User: The target is a PqqA binding protein from Acetobacteraceae: MTPLTEQDSPGFTRGYRLQHDKVRDQWLIQAPERALIADPIAAIVLQLLDGKRSVASIIDELCSRFDAPRETIAHDVMALLSGLIEKRVLRL
The starting antibody Fv is: VH: QVQLQQPGTDLVKPGASVKLSCKASGYDFTMFIMHWVKQRPGQGLEWIGNIRPRKGTTNQNEKFKNKATLTVDKSSSTAYMHLSSLTSEDSAVYYCAIYDPDTAYWGQGTTLTVSS VL: DIVMTQSQKFMSTSVGDRVSVTCKASQNVHSLLAWYQQKPGQSPKALIYSANIRSSGVPDRFTGSGSGTDFTLTISDVQSEDLTEYFCEQSKNGVSTFGGGTKLEIK

A model of the two together, with the target as the first chain:
Amino acid sequence: MTPLTEQDSPGFTRGYRLQHDKVRDQWLIQAPERALIADPIAAIVLQLLDGKRSVASIIDELCSRFDAPRETIAHDVMALLSGLIEKRVLRL
Amino acid sequence: QVQLQQPGTDLVKPGASVKLSCKASGYDFTMFIMHWVKQRPGQGLEWIGNIRPRKGTTNQNEKFKNKATLTVDKSSSTAYMHLSSLTSEDSAVYYCAIYDPDTAYWGQGTTLTVSS
Amino acid sequence: DIVMTQSQKFMSTSVGDRVSVTCKASQNVHSLLAWYQQKPGQSPKALIYSANIRSSGVPDRFTGSGSGTDFTLTISDVQSEDLTEYFCEQSKNGVSTFGGGTKLEIK
């Protein structure tokens, strides 16, 4: 598997989407036959995915808001997205 | 609930200095970059700069580098902007703001009047 | 420095109409573009971030589009409370600049 790069533009695999359950104040990844709970930080990143935005652009957006070093934000975003690509929740 | 509290008004004389405050509540003060924005009466928004609360590092609009000094006090969750050598051009509303992933939170603004 | 231009300072519209407010960046800002609404005497309120993502609590009639240098805020089914001022903001490289604003007025 080719490693994810910041120039890639991942999106949700067909049948997956992000949804907010306002009753429980939870973010869910809706899958074809189940729903997965997304932690609050992951939900922030996942809201920016549209298959067109590069990972670099997502990292830069977060850097403009969070007080954290870019390398820390990039590491965490890349780890999250790579893991979801491996699980086929996201695709390149 | 996120709030940024600013004093409503401040009246100062030309040539003086002022220290404007922005007290944050409802979130981890050190999590987000704090921004400062100027708006003169009837005019648009002008970005002054921002400050990273953890280390106090600043990024400022070149226009304001000799006018504004940004600081924070983490123990009181308060950001400060020191404006020096005030003139009538400094009469404006000054906002603090943070950009949460879902939205932006703005203070209500401090109306600074520099009067002769 | 990146200059943000809102070429229409004033636009006339009517309740129920569709109106589009434009914003042009002097350089590629990718999708690092936000839209704000400001009513007289109030602080700005966020409408759109990342060019096309609606901020929490913002009605569906507000949509953002564009990328790179050309951006549009579209208001469908204009309401009377929408007749106020709109600003774009770019935030590339941790430096922000705002457009000059576009005021929507009743026709």
């Amino acid at each position: 598997m080719t490693p994810l790069t910041e120039q890639d533009s991942p999106g949700f695999t067909r049948g997956y989407r992000l949804q907010h359950d306002k009753v429980r104040d939870q973010w869910l990844i809706q899958a074809p036959e189940r729903a997965l709970i997304a932690d609050p930080i992951a939900a922030i990143v996942l809201q920016l995915l549209d298959g067109k935005r590069s990972v670099a652009s997502i990292i830069d957006e977060l850097c403009s808001r969070f007080d954290a070093p870019r390398e820390t934000i990039a590491h965490d975003v890349m780890a999250l997205l790579s893991g979801l690509i491996e699980k086929r929740v996201l695709r390149l | 609930q996120v709030q940024l509290q600013q004093p409503g008004t401040d009246l100062v004389k030309p040539g003086a200095s002022v220290k404007l405050s922005c007290k944050a509540s409802g979130y981890d003060f050190t999590m987000f970059i704090m921004h400062w924005v100027k708006q003169r009466p009837g005019q648009g928004l002008e970005w002054i700069g921002n400050i990273r609360p953890r280390k106090g590092t600043t990024n400022q609009n070149e226009k304001f580098k000799n006018k504004a000094t940004l600081t924070v006090d983490k123990s009181s969750s308060t950001a400060y902007m020191h404006l020096s050598s005030l003139t009538s051009e400094d009469s404006a509303v000054y906002y603090c703001a943070i950009y949460d992933p879902d939205t932006a939170y703005w203070g209500q603004g401090t109306t600074l009047t520099v009067s002769s | 420095d990146i200059v943000m231009t809102q070429s229409q300072k004033f636009m006339s519209t009517s309740v129920g109409d569709r109106v589009s407010v434009t914003c042009k960046a002097s350089q590629n800002v990718h999708s690092l573009l936000a839209w704000y609404q400001q009513k007289p005497g109030q602080s700005p309120k966020a409408l759109i971030y990342s060019a096309n993502i609606r901020s929490s609590g913002v009605p569906d009639r507000f949509t953002g589009s564009g990328s790179g240098t050309d951006f549009t805020l579209t208001i469908s089914d204009v309401q009377s409370e929408d007749l106020t001022e709109y600003f774009c903001e770019q935030s590339k490289n941790g430096v922000s600049t705002f457009g000059g604003g576009t005021k929507l007025e009743i026709k």
Where do they meet?

Expert: The site spans target I44, E61 and R65 in helices, and R53, F66 and D67 in loops. VH mainly covers R65 to D67, while VL reaches R53, E61 and R65. Numbering is sequential along each chain; binder residues are marked VH or VL, and unmarked ones are the target's. Every structure and verdict here comes from computed predictions, with nothing measured. Each step is compared with the template, the best design so far, and its mutations carry forward only if they improve on it.

User: How does VH R52S look for binding?

Expert: Poor; predicted binding deteriorates. VH R52, in CDR-H2, lies against D67 and forms a salt bridge with it. With serine, the complex has no reliable modelled arrangement. A short, neutral side chain probably cannot replace arginine's reach and charge.

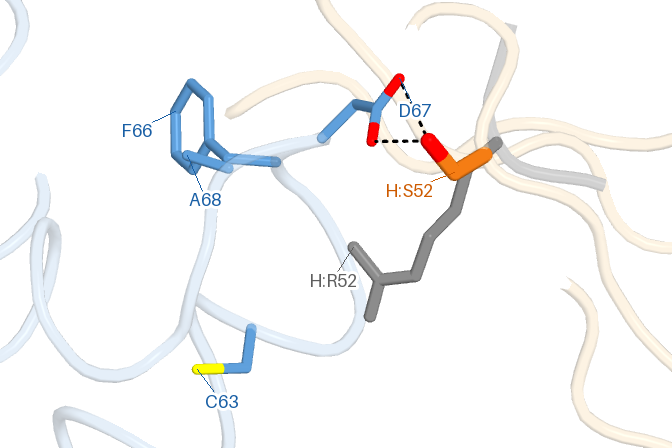
VH R52S, with the old side chain gray, the new one orange, and target F66, D67 and A68 blue. Here and below, any dashes link polar atoms that lie close in one sampled model; the discussion ignores those that don't recur across predictions.

User: Does VH P53Q + VH Y99L make the binder stick better?

Expert: No, it makes predicted binding worse. In the template, VH P53 rests against D67 and VH Y99, in CDR-H3, against R65. The variant cannot be placed with confidence, so its contacts are unknown, and losing either ring could be responsible.

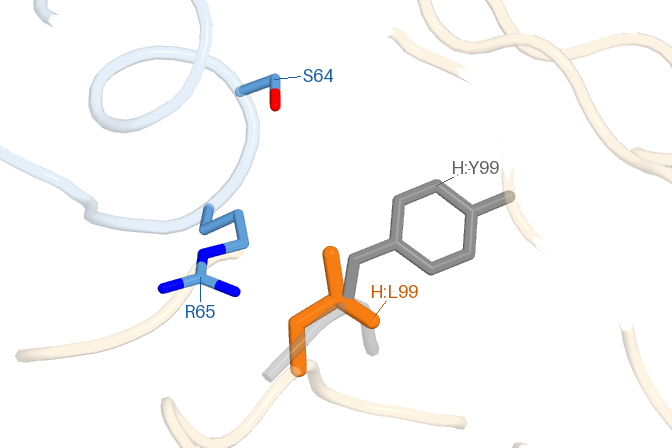
VH Y99L beside target S64 and R65.

User: Would a VL L32P + VL S50Q variant lose grip?

Expert: Yes, its grip is expected to loosen. VL L32 touches E61, while VL S50 hydrogen-bonds to E61 and, through its backbone, to R53. No dependable pose emerges afterward. Proline may distort CDR-L1, or glutamine may crowd the serine's place in CDR-L2.

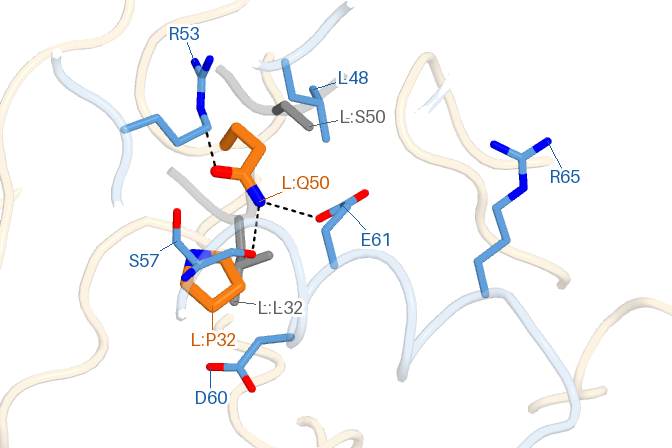
VL L32P + VL S50Q near target R53, D60 and E61.

User: What verdict would you give VH P101G + VL N52G?

Expert: Neutral; predicted binding is about flat, so the template stays. VH G101 keeps the backbone hydrogen bond to R65 but gives up proline's packing against I44 and F66. VL G52 loses asparagine's hydrogen bond to R53. Meanwhile, VL I53 gains contact with L48, which may offset those losses.

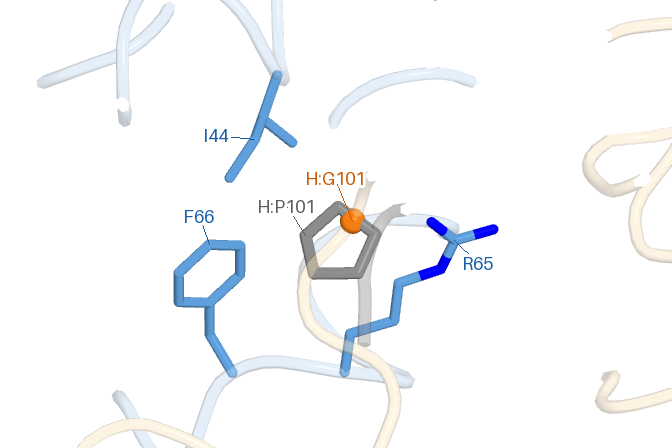
VH P101G with target I44, R65 and F66.

User: So if I introduce VH P101L, does binding go down?

Expert: No, it is predicted to go up, and this becomes the template. Like proline, leucine at this CDR-H3 position meets I44 and F66 and bonds to R65 through its backbone. Since the partners are unchanged, the likely explanation is that a larger hydrophobic side chain fits this nonpolar patch more fully.

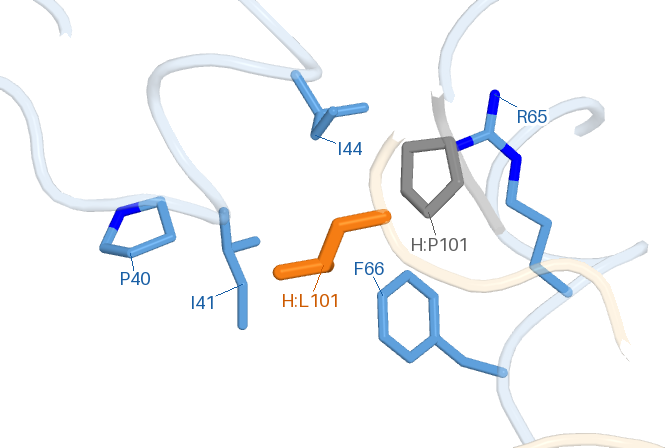
VH P101L among target I41, I44, R65 and F66.

User: How does VL H30Y + VL S50D look?

Expert: Very poor; computed binding deteriorates sharply. VL H30 only grazes S57, and the backbone of VL S50 bonds to R53. The variant's placement is uncertain. Aspartate near E61 could bring charge repulsion, but its effect cannot be separated from the tyrosine's.

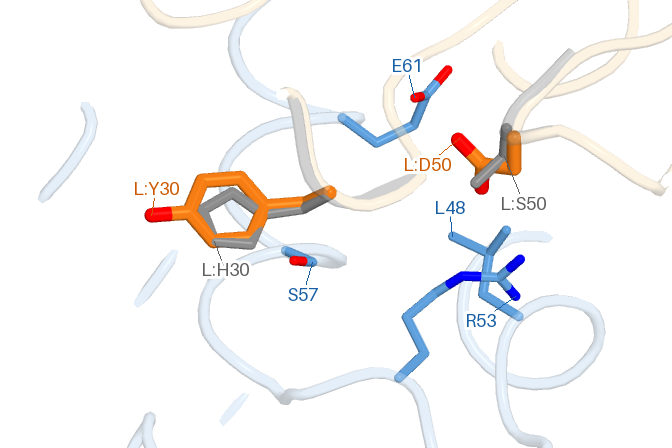
VL H30Y + VL S50D laid onto the template's pose, with target R53, S57 and E61.

User: Does VL S31Y + VL S91T make it stick better?

Expert: Yes, it improves predicted binding, and both mutations join the template. VL S31, in CDR-L1, hydrogen-bonds to R53, whereas tyrosine packs against it. VL position 91, in CDR-L3, only brushes S64 with either residue. An aromatic face suits arginine's flat charged group, a plausible source of the gain, though this step does not isolate it.

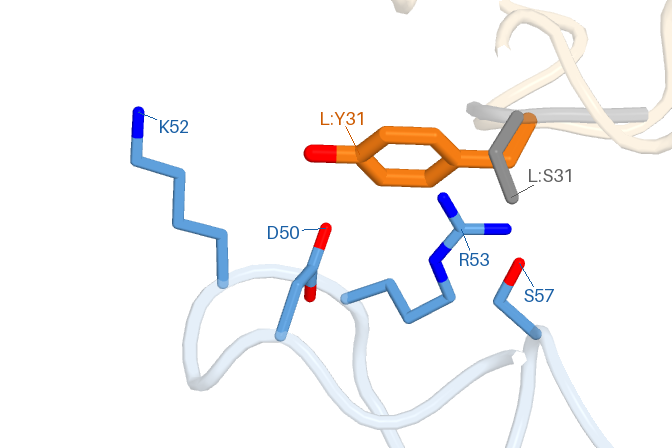
VL S31Y near target D50, K52, R53 and S57.

User: Would VH P53Y + VL Y49R lose grip on the target?

Expert: Yes, its modelled grip loosens. VH position 53 trades packing against D67 for a backbone hydrogen bond. The arginine at VL framework position 49 still lies against R65 and adds a hydrogen bond to Q47. However, R65 loses its packing with VH I33 and its bond to the VH L101 backbone. Adjacent positive charges may unsettle it, although either mutation could contribute.

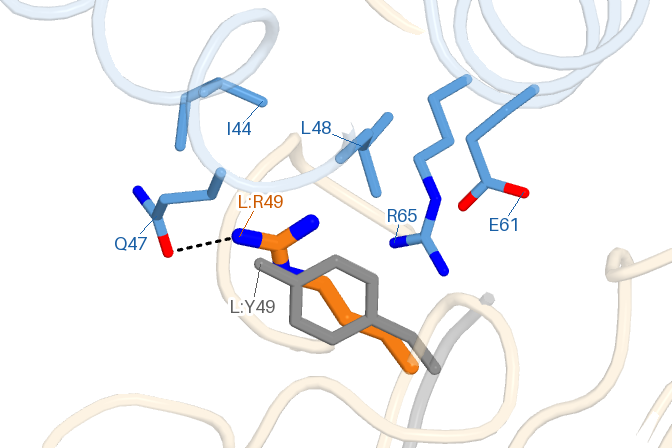
VL Y49R with target Q47, E61 and R65.

User: What is the verdict on VH M31W + VH P53R?

Expert: Strongly unfavourable; predicted binding goes far down. Both new residues make backbone hydrogen bonds with D67, but the CDR-H1 methionine's contact with F66 and proline's packing against D67 disappear. So do the VH R52 salt bridge and the VH R54 bond to D67's backbone. The added bulk seems to disturb the network around that aspartate.

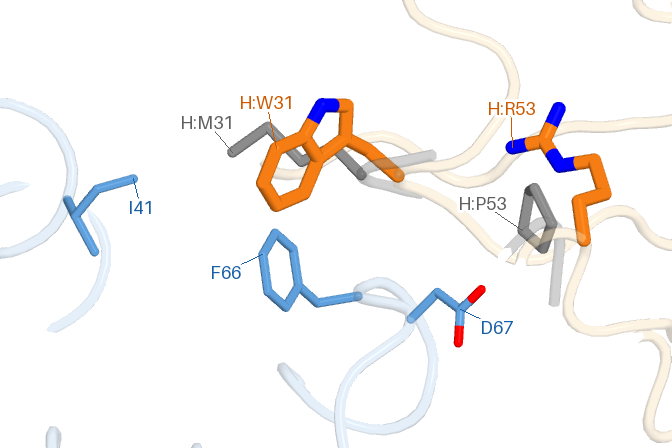
VH M31W + VH P53R beside target I41, F66 and D67.

User: If I introduce VL N52Y, does binding go down?

Expert: Yes, it drops steeply in the prediction. Asparagine at this CDR-L2 position hydrogen-bonds to R53; tyrosine hydrogen-bonds to both R53 and D50 and packs against them too. These contacts do not explain the loss, and they show that a busier interface need not be a better one.

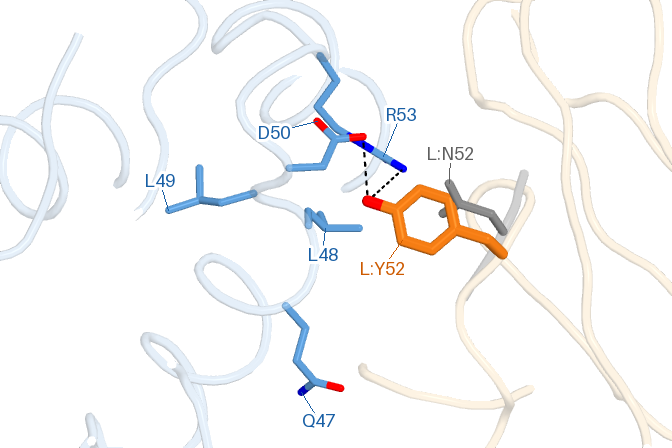
VL N52Y near target L48, D50 and R53.

User: How does VH F32L + VL S50F look for binding?

Expert: Very poor; predicted binding falls a long way. VH L32 retains phenylalanine's contact with F66, but neighbouring VH M31 loses its own. VL F50 keeps the backbone bond to R53 and spreads across L48, R53, S57, I58 and E61, sacrificing serine's side-chain hydrogen bond to R53. Crowding there, or thinner cover over F66, could account for it.

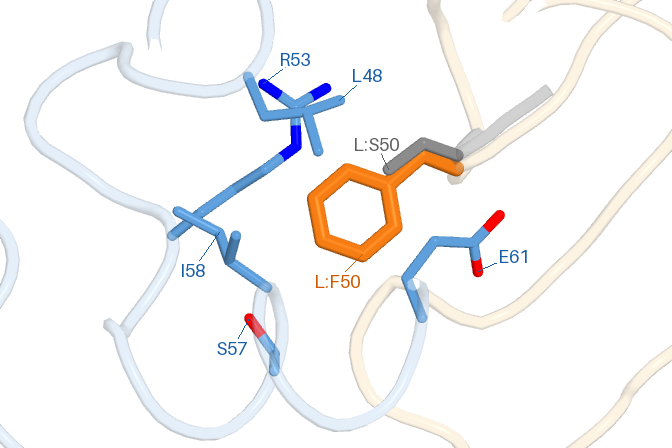
VL S50F among target L48, R53, S57, I58 and E61.

User: Does VH F32Y + VL I53D help it stick?

Expert: No, it makes computed binding much worse. Either ring at VH position 32 contacts F66. VL position 53 exchanges hydrophobic contact with L48 for a salt bridge to R53. Stripping water from the new carboxylate or hydroxyl may cost more than that bridge returns.

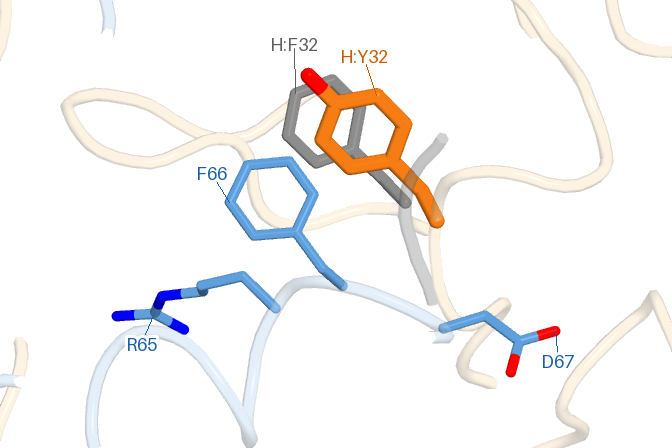
VH F32Y beside target R65, F66 and D67.

User: Would VH M31N + VL L32Y loosen its grip?

Expert: Yes, the predicted loss is large. VH N31 preserves the backbone pairing with D67 but lacks methionine's packing against F66. VL L32 sits against D60 and E61, whereas tyrosine merely skims them and S57. Contacts appear elsewhere: VH D102 with I44, VL I53 with Q47, and a salt bridge from VL D60 to K22. This suggests a shifted fit that fails to repay the lost packing.

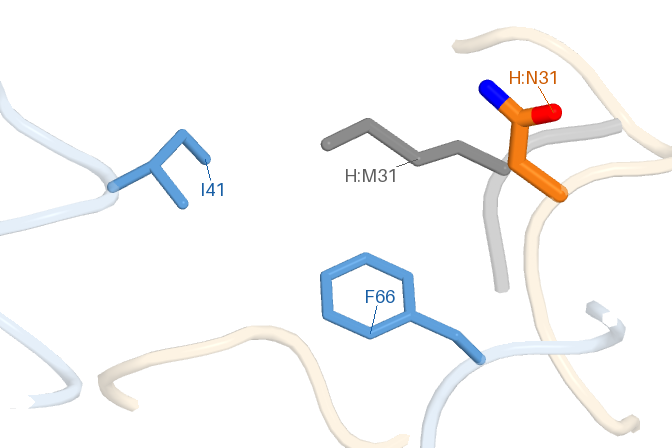
VH M31N with target I41 and F66.

User: What verdict would you give VH T30S + VL Y31A?

Expert: Unfavourable; modelled binding goes down sharply. VH position 30 has only marginal contact with D67 before and after. VL A31 hardly reaches R53, which the tyrosine lies against. Removing the ring is the likelier cause, though both mutations arrive together.

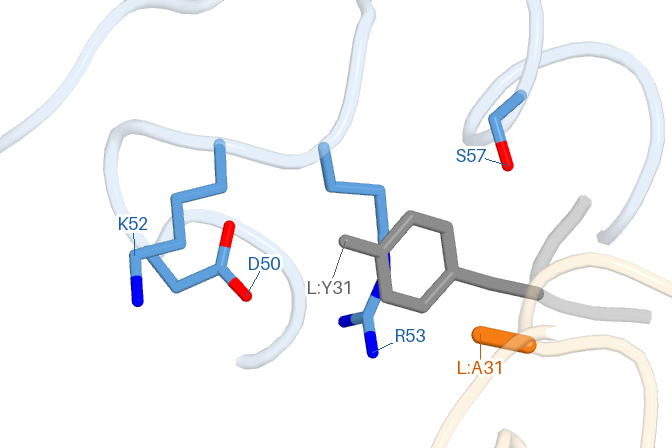
VL Y31A near target K52, R53 and S57.

User: So if I introduce VL Y49F + VL S50L, does binding go down?

Expert: Yes, it is predicted to drop a great deal. In the template, VL Y49 rests against R65, and VL S50 hydrogen-bonds to R53 through both backbone and side chain. The variant's position is too uncertain to read its contacts. Each mutation removes a hydroxyl, and leucine also adds bulk. Every replacement of VL S50 so far accompanies a loss, which casts suspicion on that position, though none is made alone.

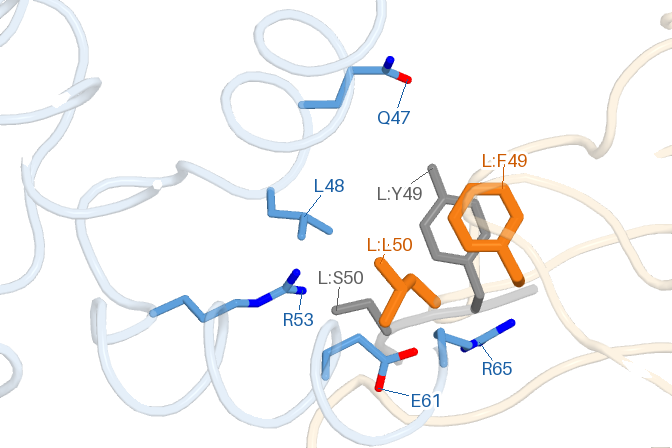
VL Y49F + VL S50L with target L48, R53, E61 and R65.

User: How does VL Y31D look for binding?

Expert: Poor; computed binding deteriorates. Aspartate still contacts R53 and even adds a salt bridge, yet tyrosine does better in this direct comparison. The position apparently benefits more from a broad aromatic surface than from an opposite charge, which also fits the poorer showing of the designs with serine or alanine there.

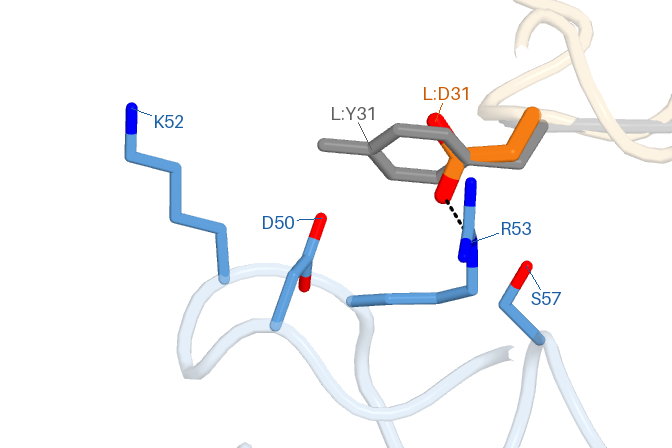
VL Y31D near target D50, K52, R53 and S57.

User: Does VH D100G + VL I53V make the binder stick better?

Expert: Yes, it improves predicted binding, and both mutations enter the template. VH position 100, in CDR-H3, bonds to R65 through its backbone, so glycine keeps that link. In CDR-L2, VL I53 lies against L48, while the shorter valine only grazes Q47 and L48. The contacts offer no clear reason for the gain. Glycine may relax the loop or remove a poorly placed charge, or valine may ease the fit, but neither can be credited alone.

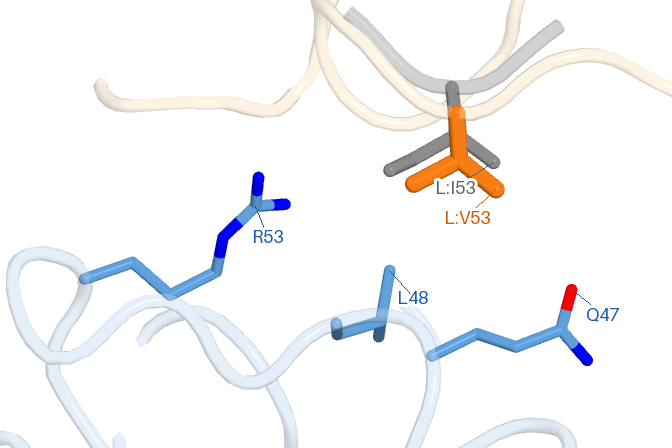
VL I53V beside target Q47, L48 and R53.

User: Which design comes out best overall?

Expert: It is the one carrying VH D100G + VH P101L + VL S31Y + VL I53V + VL S91T. It is predicted to bind far better than the starting Fv, and its interface is modelled with confidence.
Its sequence is: VH: QVQLQQPGTDLVKPGASVKLSCKASGYDFTMFIMHWVKQRPGQGLEWIGNIRPRKGTTNQNEKFKNKATLTVDKSSSTAYMHLSSLTSEDSAVYYCAIYGLDTAYWGQGTTLTVSS VL: DIVMTQSQKFMSTSVGDRVSVTCKASQNVHYLLAWYQQKPGQSPKALIYSANVRSSGVPDRFTGSGSGTDFTLTISDVQSEDLTEYFCEQTKNGVSTFGGGTKLEIK

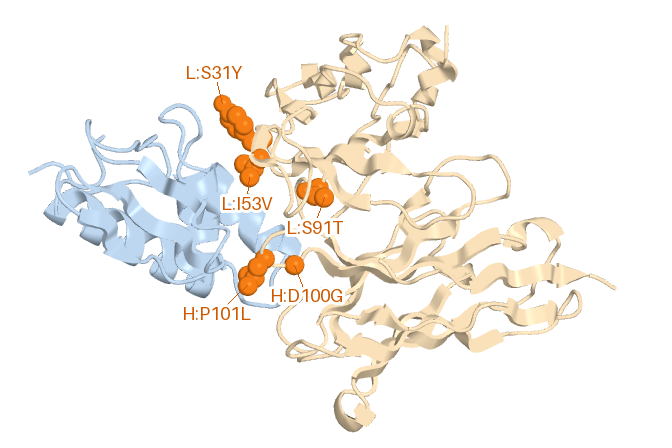
The whole final complex, with the target pale blue, the binder pale orange, and the side chains that differ from the start as orange spheres.

User: What does this target want from a binder?

Expert: The predictions favour a VH that holds R65, F66 and D67 through backbone hydrogen bonds and close packing. Around F66 they favour hydrophobic side chains: VH M31, VH F32, VH I33 and VH L101, with that leucine also reaching I44 and improving on proline by itself. At D67 they favour keeping the VH R52 salt bridge, alongside compact VH P53 and the hydrogen bonds of VH R54. R65 lies against the rings of VH Y99 and VL Y49 and bonds to the CDR-H3 backbone, where VH position 100 needs no side chain.

On VL, they favour tyrosine at position 31 against R53, the small polar VL S50 and VL N52 hydrogen-bonding to that same arginine, and VL L32 against D60 and E61.

They argue against serine at VH position 52 and a bulky ring at VL position 52. Less directly, since the evidence comes from paired mutations, they discourage enlarging VH P53 or VL S50 and replacing VH M31 or VH F32. Acids placed beside R53 also look best avoided: both variants that gain a salt bridge there are predicted to bind worse than their template.